# Questions for a Binder of a Bradyrhizobium ZB Domain

The target is a ClpX-type ZB domain-containing protein from Bradyrhizobium: MTSDVICSFCRMEAQHVLAIVTAPDGAAAICDECVQVCVQAIAARSPEWLEKHRRFVGELGSSGGFQRE

The starting binder is an antibody Fv, with H: for the heavy chain and L: for the light, each numbered straight along the chain shown: VH: EVQLVQSGAEVKKPGSSVKVSCKASGGSISDYLINWVRQAPGQGLEWMGGIVPVLDIINYAQKFQGRVTITADESTSTAYMELSSLRSEDTAVYFCARSHKDNFSYIDIWGQGTMVTVSS VL: QSVLTQPPSASGTPGLRVTISCSGSSSIIGRYFVNWYQHLPGTAPKLLIHSDDERPSGVPDRFSGSKSGTSASLAISGLQSEDEADYYCAAWVRGRFAIVFGGGTKLTVL

This is the structural model for those sequences.
Amino acid sequence: MTSDVICSFCRMEAQHVLAIVTAPDGAAAICDECVQVCVQAIAARSPEWLEKHRRFVGELGSSGGFQRE
Amino acid sequence: EVQLVQSGAEVKKPGSSVKVSCKASGGSISDYLINWVRQAPGQGLEWMGGIVPVLDIINYAQKFQGRVTITADESTSTAYMELSSLRSEDTAVYFCARSHKDNFSYIDIWGQGTMVTVSS
Amino acid sequence: QSVLTQPPSASGTPGLRVTISCSGSSSIIGRYFVNWYQHLPGTAPKLLIHSDDERPSGVPDRFSGSKSGTSASLAISGLQSEDEADYYCAAWVRGRFAIVFGGGTKLTVL
Repeated sequence: MTSDVICSFCRMEAQHVLAIVTAPDGAAAICDECVQVCVQAIAARSPEWLEKHRRFVGELGSSGGFQRE
Repeated sequence: EVQLVQSGAEVKKPGSSVKVSCKASGGSISDYLINWVRQAPGQGLEWMGGIVPVLDIINYAQKFQGRVTITADESTSTAYMELSSLRSEDTAVYFCARSHKDNFSYIDIWGQGTMVTVSS
Repeated sequence: QSVLTQPPSASGTPGLRVTISCSGSSSIIGRYFVNWYQHLPGTAPKLLIHSDDERPSGVPDRFSGSKSGTSASLAISGLQSEDEADYYCAAWVRGRFAIVFGGGTKLTVL
């Protein structure tokens, strides 16, 4: 919740990003837009992974039974 | 003080390739964003792509996708940019540029530039 | 056709103030930090302002940056002849690790 949390990828402080996700032990963090960078990097290595990821993302936006916890 | 030292000027024929090197003297490239930016005569600055070596993250501007390859050798603190299928429009000064370590949003250190001339 | 729009030229009088504008969309200028680079042809570009309004060590305090809405500005007070150069605004698009440069402004000191 403090501005001392930084993204391990782009080094931006939490206050300058939309969202930040931290590892359980606090050793790493990633901001919302660096998730997109990681998607690009993985997709460049595996077109098969990208296709599965597209379906996953599509399911997040579909009507249905997903709940946010 | 860290300096980025680039390879020397090159004269190339259309259809060939050029590979420009960028060595970090007195510093590292591994955990930085290393950008490549060019300026053609009479034109503005144009971003071509970048690499974060330790993360193995490489991104290219759409205009250069398929013709540009950016790599790094962490053991020599040297980044490389290779542009293939050269055209006369690729005549430009090519810069490497290292981001700030704690904020990748801006360039901290620029290389001296490498003039690449493409002529028949 | 740059995503960030700058006037192609500007002029100013020694000792006075000049501003250089940079306009874009809310999805770029409103979302990301804007930086300013000075470029003297034949040399490497130089960082003047980062993170909208931060001046790095060694840059004179007569240079300042600001941002409002979909527009950013570089102001140069106490204009000097050595300020004659090209000036570029830029934004770093975090989700692509990509720099978007403005078209550049050629500043003439008269």

Every structure and every binding effect discussed here is the output of a computation; none has been measured.

## H:L55R, L:R31W and L:G95L

Do H:L55R in the second heavy loop, L:R31W in the first light loop and L:G95L in the third light loop, made together, leave the target bound more firmly than the starting design, our current lead, does?

No, the prediction is a less firm hold, and the lead stays unchanged. Neither design has a modelled pose we can trust, so no contact explains the result. The three replacements also arrive together, so none can be singled out.

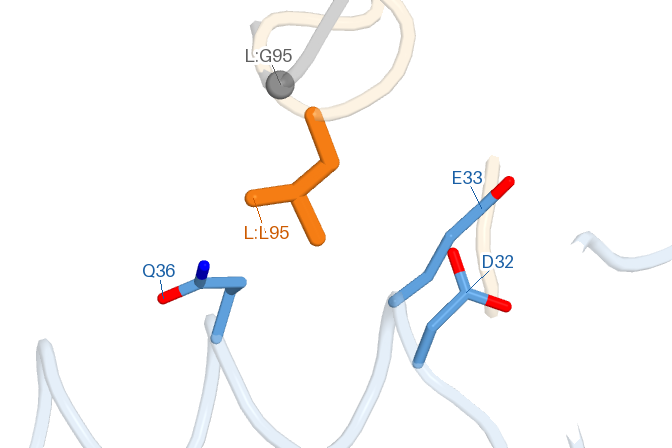
Close-up of L:G95L, with the old binder laid onto the new pose: old side chain gray, new one orange, and target residues D32, E33 and Q36 blue. Each close-up shows one of several predicted models, with close polar atoms joined by dashes; some don't hold up in repeat predictions, and the text doesn't count them.

## H:I57A

Would H:I57A, a single replacement in the second heavy loop, strengthen how the binder grips the target?

No, it is predicted to weaken the grip, and I57 stays. There is still no dependable pose on either side. Alanine is nonpolar like isoleucine but much smaller, so lost greasy surface is a plausible reason, though an untested one.

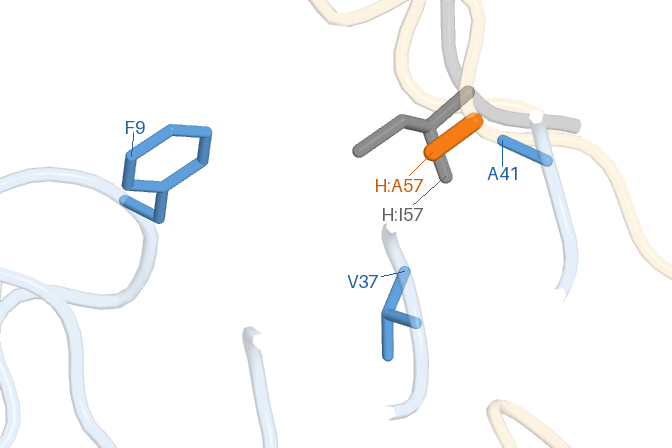
Close-up of H:I57A, with target residues F9, V37 and A41.

## H:L55F and L:F33V

Does the design with H:L55F in the second heavy loop and L:F33V in the first light loop retain less affinity for the target than the current lead?

No, it is predicted to retain about the same, and neither replacement is carried forward. In the new model, H:F55 rests against target F9, while L:V33 only grazes target M12. The lead offers no reliable pose for comparison, so whether one change offsets the other remains open.

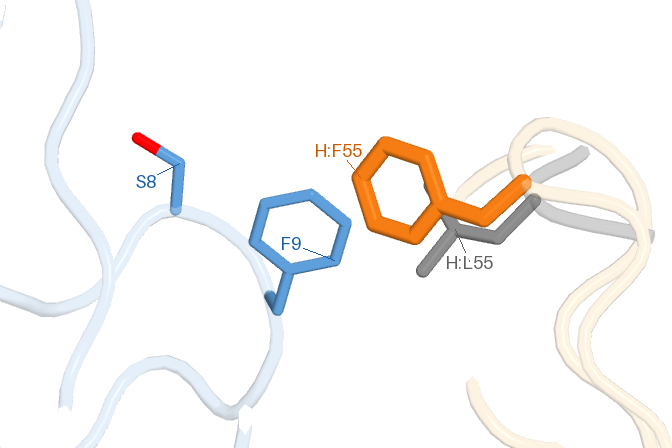
Close-up of H:L55F, with target residues S8 and F9.

## H:F104W and L:F33Y

Is the target held more firmly once H:F104W, in the third heavy loop, joins L:F33Y, in the first light loop?

No, less firmly, by prediction, and both phenylalanines stay. Each replacement keeps an aromatic ring, but tryptophan is bulkier and tyrosine adds a hydroxyl. Either difference might matter; with no trustworthy pose before or after, the contacts cannot say which.

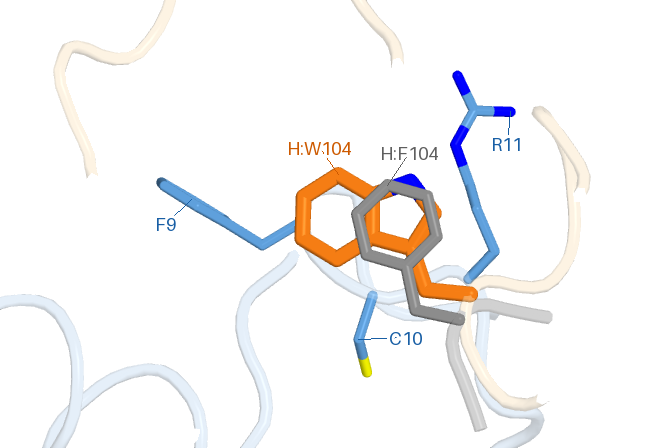
Close-up of H:F104W, with target residues F9, C10 and R11.

## L:G95N

Would L:G95N, alone in the third light loop, strengthen the grip on the target?

Yes, it is predicted to strengthen binding, and N95 joins the current lead. Glycine had no reliable contacts to report. Asparagine's backbone now hydrogen-bonds to target E33 and Q40, and the residue also packs against E33 and Q36 and hydrogen-bonds to Q36. A likely reason is that glycine has no side chain to offer, whereas asparagine brings a small, polar, uncharged one to a polar patch.

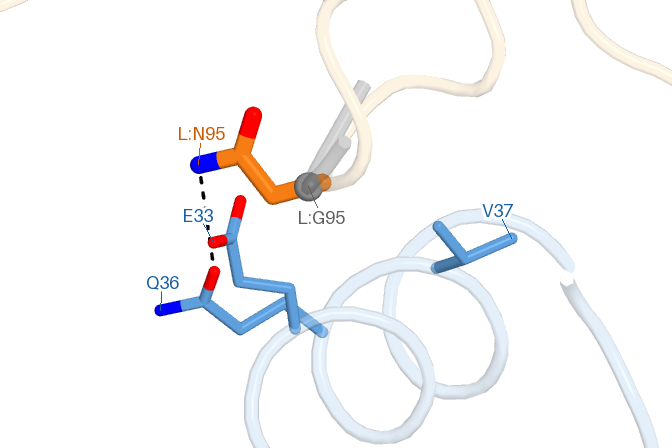
Close-up of L:G95N, with target residues E33, Q36 and V37.

## H:L55F, H:F104G and L:Y32N

Does the design combining H:L55F, H:F104G and L:Y32N, in the second heavy, third heavy and first light loops, retain less affinity than the current lead?

Yes, far less, according to the prediction, so all three stay out. In the lead, H:L55 packs against target F9; H:F104 packs against F9, C10 and R11 and shares a backbone-to-backbone hydrogen bond with C10; L:Y32 packs against E33 and hydrogen-bonds to it. The new design has no dependable pose. The loss of two aromatic side chains may contribute, but the three effects cannot be separated.

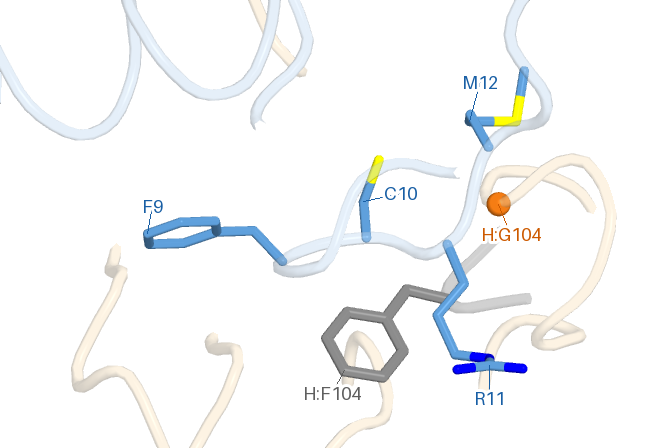
Close-up of H:F104G, with target residues F9, C10, R11 and M12.

## H:K101D

Does H:K101D, a charge reversal in the third heavy loop, leave the target bound more firmly?

No, much less firmly, the model predicts, and K101 remains. The lysine's backbone hydrogen-bonds to target R11; with aspartate, no reliable pose is left. An acid near an arginine might sound attractive, yet the prediction goes the other way. Because the known contact comes from the backbone, it does not explain why the side chain matters so much.

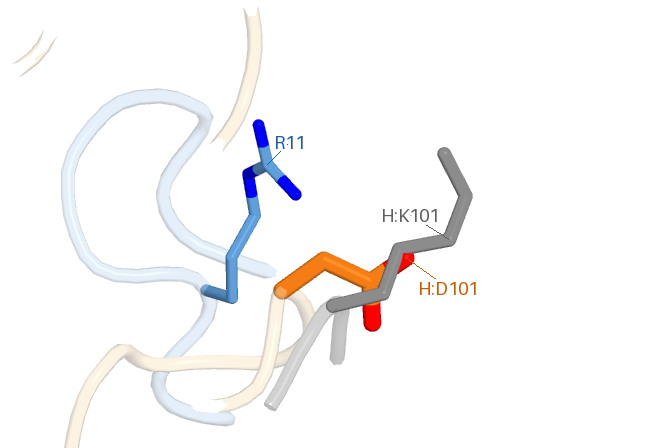
Close-up of H:K101D, with the variant laid onto the earlier design's pose and target residue R11.

## H:N103V, L:R94Y and L:N95Y

Would H:N103V in the third heavy loop, together with L:R94Y and L:N95Y in the third light loop, strengthen the hold?

No, it is predicted to weaken it greatly, and the lead is kept. There, H:N103 makes only light contact with target C10, R11 and M12. L:R94 does more: it packs against C10, M12, V17 and E33, forms a salt bridge with E33, and its side chain hydrogen-bonds to the backbone of H16. L:N95 makes the E33, Q36 and Q40 contacts seen earlier. With no trustworthy new pose, a fair inference is that tyrosine, being uncharged, cannot replace arginine's salt bridge, though the other changes may share the blame.

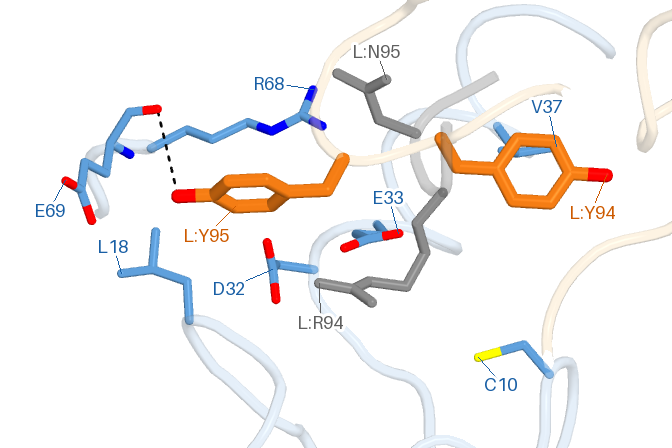
Close-up of L:R94Y and L:N95Y, with target residues C10, L18, D32, E33, V37, R68 and E69.

## L:N95S and L:F97W

Does the design with L:N95S and L:F97W, both in the third light loop, retain less affinity than the current lead?

No, it is predicted to retain about the same, so N95 and F97 stay. Serine keeps the backbone hydrogen bond to target E33 and packs there, but loses the contacts with Q36 and Q40. Tryptophan keeps phenylalanine's packing on C10, C34 and V37 and adds F9. Perhaps the larger aromatic makes up for the smaller polar residue; the paired test cannot confirm it.

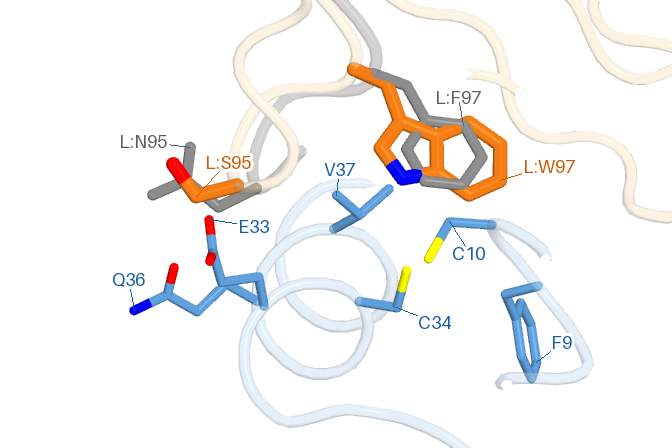
Close-up of L:N95S and L:F97W, with target residues F9, C10, E33, C34, Q36 and V37.

## H:F104N

Is the target held more firmly with H:F104N, this time made alone in the third heavy loop?

No, far less firmly, by prediction, and F104 stays. Phenylalanine packs against target F9, C10 and R11 and pairs backbone to backbone with C10; the asparagine design has no dependable pose. Asparagine is polar and lacks an aromatic ring, so it is probably a poor stand-in beside F9 and C10.

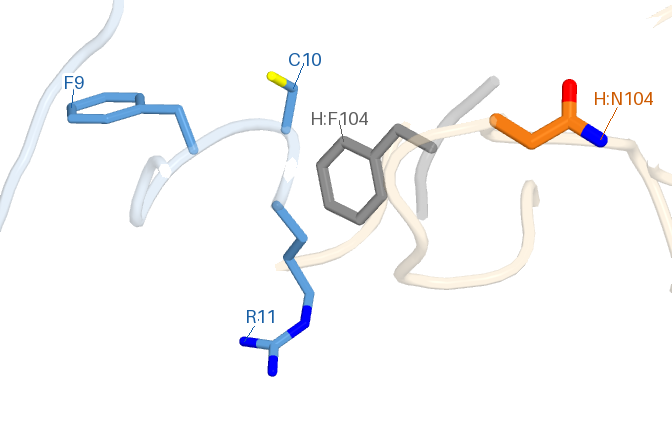
Close-up of H:F104N, with target residues F9, C10 and R11.

## L:F33Q and L:F97V

Would L:F33Q in the first light loop and L:F97V in the third strengthen the binder's grip?

No, a much weaker grip is predicted, and the lead is unchanged. L:F33 packs against target H16, and L:F97 against C10, C34 and V37; neither contact can be confirmed in the new design. Both replacements remove an aromatic ring, which may be the reason, but their shares are unknown.

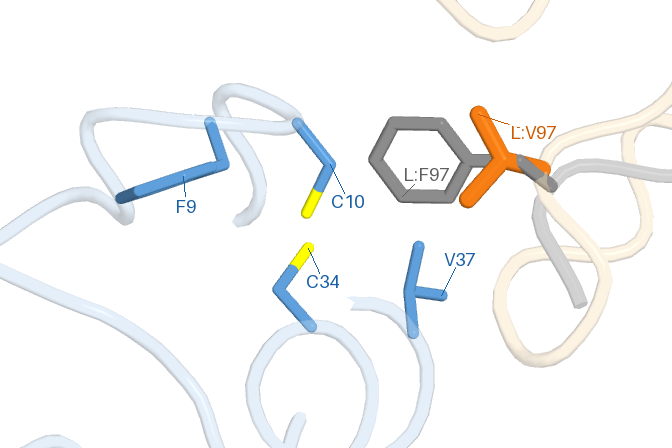
Close-up of L:F97V, with target residues F9, C10, C34 and V37.

## H:I57Y and L:R94Y

Does pairing H:I57Y in the second heavy loop with L:R94Y in the third light loop retain less affinity than the current lead?

Yes, far less, as predicted, so I57 and R94 remain. The isoleucine packs against target F9 and V37, while the arginine holds E33 through its salt bridge and reaches C10, M12, V17 and H16. No reliable pose survives. Losing arginine's positive charge again fits the result, without proving that it outweighs the change at 57.

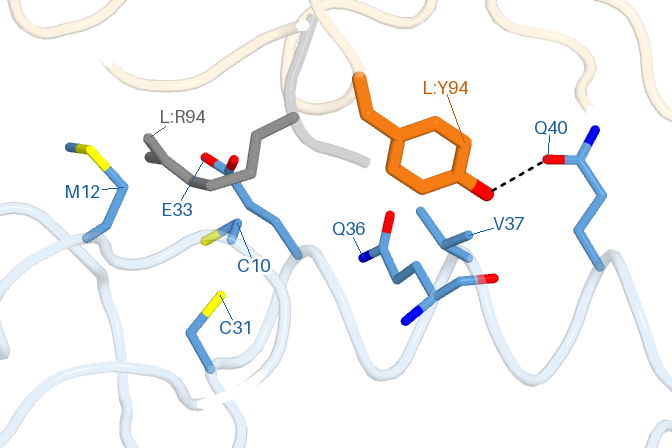
Close-up of L:R94Y, with target residues C10, M12, C31, E33, Q36, V37 and Q40.

## L:R31K, L:P56A and L:R96K

Do L:R31K, L:P56A and L:R96K, one in each light-chain loop in turn, leave the target bound more firmly?

Yes, more firmly, the prediction says, and all three join the current lead. Yet the contacts hardly move: K31 keeps arginine's salt bridge with target E33, K96 keeps the same faint touch on V37 and Q40, and position 56 has no steady contact either way. Lysine preserves the positive charge, which explains what is kept, not what is gained.

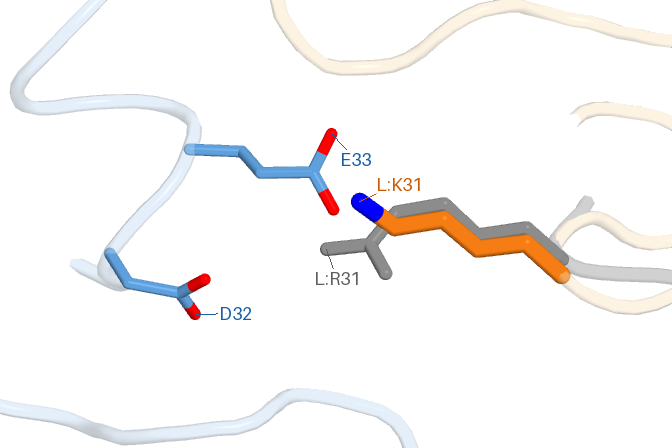
Close-up of L:R31K, with target residues D32 and E33.

## H:D56L, L:W92Y and L:F97M

Would H:D56L in the second heavy loop, with L:W92Y and L:F97M in the third light loop, strengthen the grip?

No, it is predicted to weaken it, and none is adopted. H:D56 forms a salt bridge with target R45 and a backbone hydrogen bond to it; leucine merely brushes R45. L:W92 packs against C10, but tyrosine has no steady contact. L:F97 covers C10, C34 and V37, while methionine keeps only V37. Leucine's lack of charge plausibly costs the salt bridge, but the overall loss belongs to the trio.

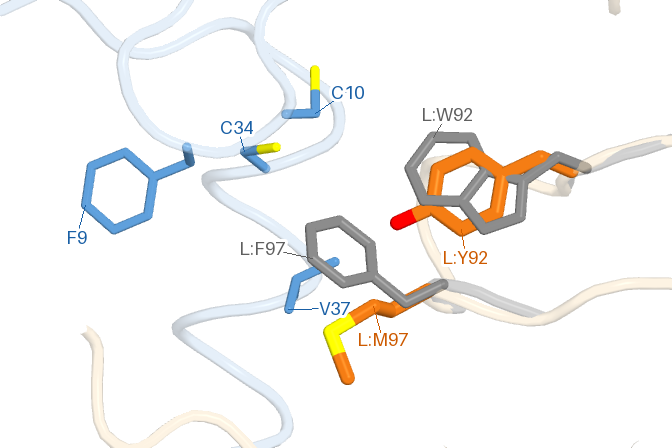
Close-up of L:F97M and L:W92Y, with target residues F9, C10, C34 and V37.

## L:D53N

Does L:D53N, in the second light loop, retain less affinity than the current lead?

No, about the same is predicted, and D53 stays. Neither residue has a steady contact with the target, so removing this negative charge probably has little to act on.

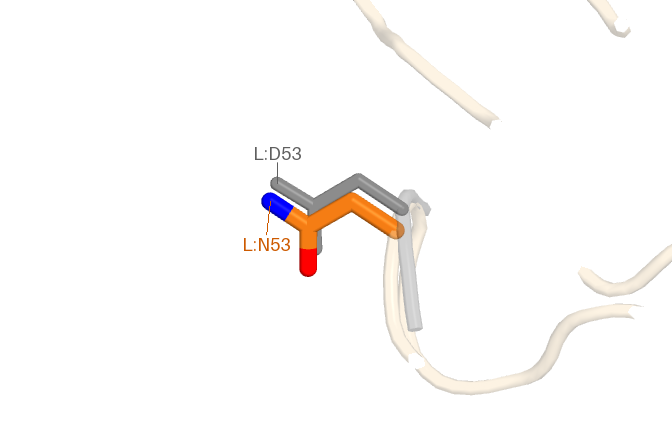
Close-up of L:D53N, where no target residue is close enough to be drawn.

## H:H100S and L:I99T

Is the target bound more firmly with H:H100S in the third heavy loop and L:I99T in the third light loop?

Yes, a firmer hold is predicted, and both join the current lead. Histidine had no steady contact; serine lightly touches target R11. Position 99 touches nothing steadily before or after. The larger changes lie elsewhere: H:D31 gains a salt bridge with R11, and H:N103 now packs against R11 and M12, while H:F104 gives up its packing on R11. Those gains may explain the improvement, but not which replacement brings them about.

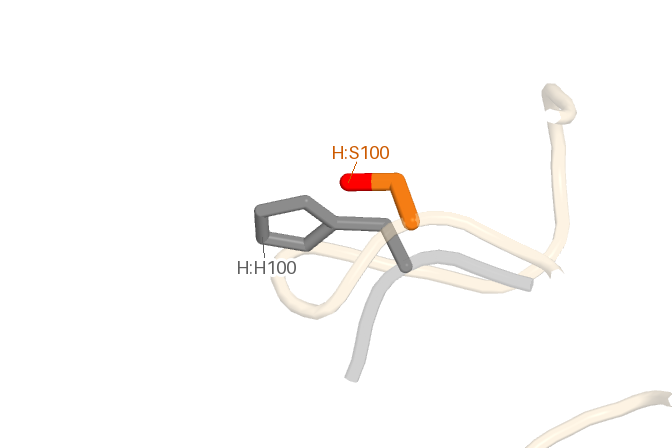
Close-up of H:H100S, where no target residue is close enough to be drawn.

## H:S28T, H:V54I and L:E54K

Would H:S28T and H:V54I, in the first and second heavy loops, plus L:E54K in the second light loop, strengthen binding?

No, binding is predicted to stay roughly where it was, and the lead keeps its own residues. None of the three positions has a steady target contact before or after, which fits the flat result, even with a charge reversal at L:54.

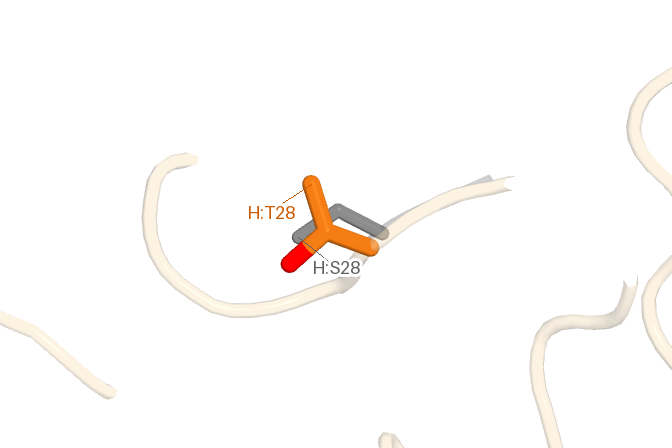
Close-up of H:S28T, where no target residue is close enough to be drawn.

## L:N95D

Does L:N95D, alone in the third light loop, retain less affinity than the current lead?

Yes, far less, by prediction, and N95 stays. Strikingly, aspartate keeps every listed contact: the backbone hydrogen bonds to target E33 and Q40, the packing on E33 and Q36, and the hydrogen bond to Q36. What is new is a negative charge close to negative E33, and repulsion between the two is the likely reason.

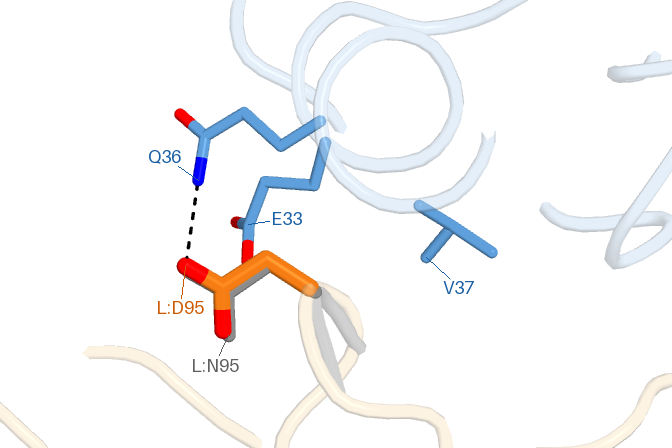
Close-up of L:N95D, with target residues E33, Q36 and V37.

## The Final Design

The best design overall is therefore the starting binder with L:G95N, L:R31K, L:P56A, L:R96K, H:H100S and L:I99T. It is predicted to bind far more strongly than the start, though its modelled interface deserves only moderate confidence: VH: EVQLVQSGAEVKKPGSSVKVSCKASGGSISDYLINWVRQAPGQGLEWMGGIVPVLDIINYAQKFQGRVTITADESTSTAYMELSSLRSEDTAVYFCARSSKDNFSYIDIWGQGTMVTVSS VL: QSVLTQPPSASGTPGLRVTISCSGSSSIIGKYFVNWYQHLPGTAPKLLIHSDDERASGVPDRFSGSKSGTSASLAISGLQSEDEADYYCAAWVRNKFATVFGGGTKLTVL

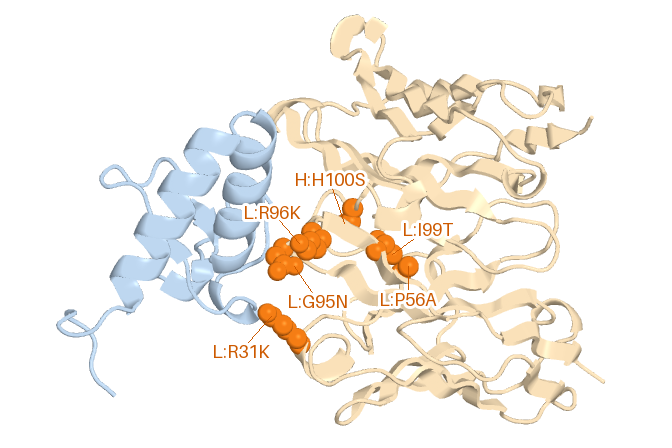
The whole final complex, with the target pale blue, the binder pale orange, and the side chains that differ from the start shown as orange spheres.

## What This Target Wants From a Binder

What do the predictions favor? Around target E33, they favor positive or neutral polar side chains. L:K31 and L:R94 form salt bridges with it, L:Y32 adds a hydrogen bond, and L:N95 sits alongside. The clearest lesson is at L:95, where asparagine alone helps and aspartate alone hurts badly: avoid a negative charge there. Serine may be tolerated, but it was tested only beside L:F97W.

Around target F9, C10, C34 and V37, they favor nonpolar and aromatic side chains. H:F104 has the firmest support, since asparagine alone is heavily penalized. At L:F97, tryptophan looks tolerable while valine and methionine appear in weaker designs, always with other changes. H:I57 seems best left alone; H:L55 also packs here, but its own contribution is unresolved.

Target R11 and R45 are met by acids, H:D31 and H:D56. That is no license to add acids nearby, as H:K101D shows. Positions without steady contacts, such as L:D53, offer little predicted gain through their own chemistry, though changes there may still accompany shifts elsewhere.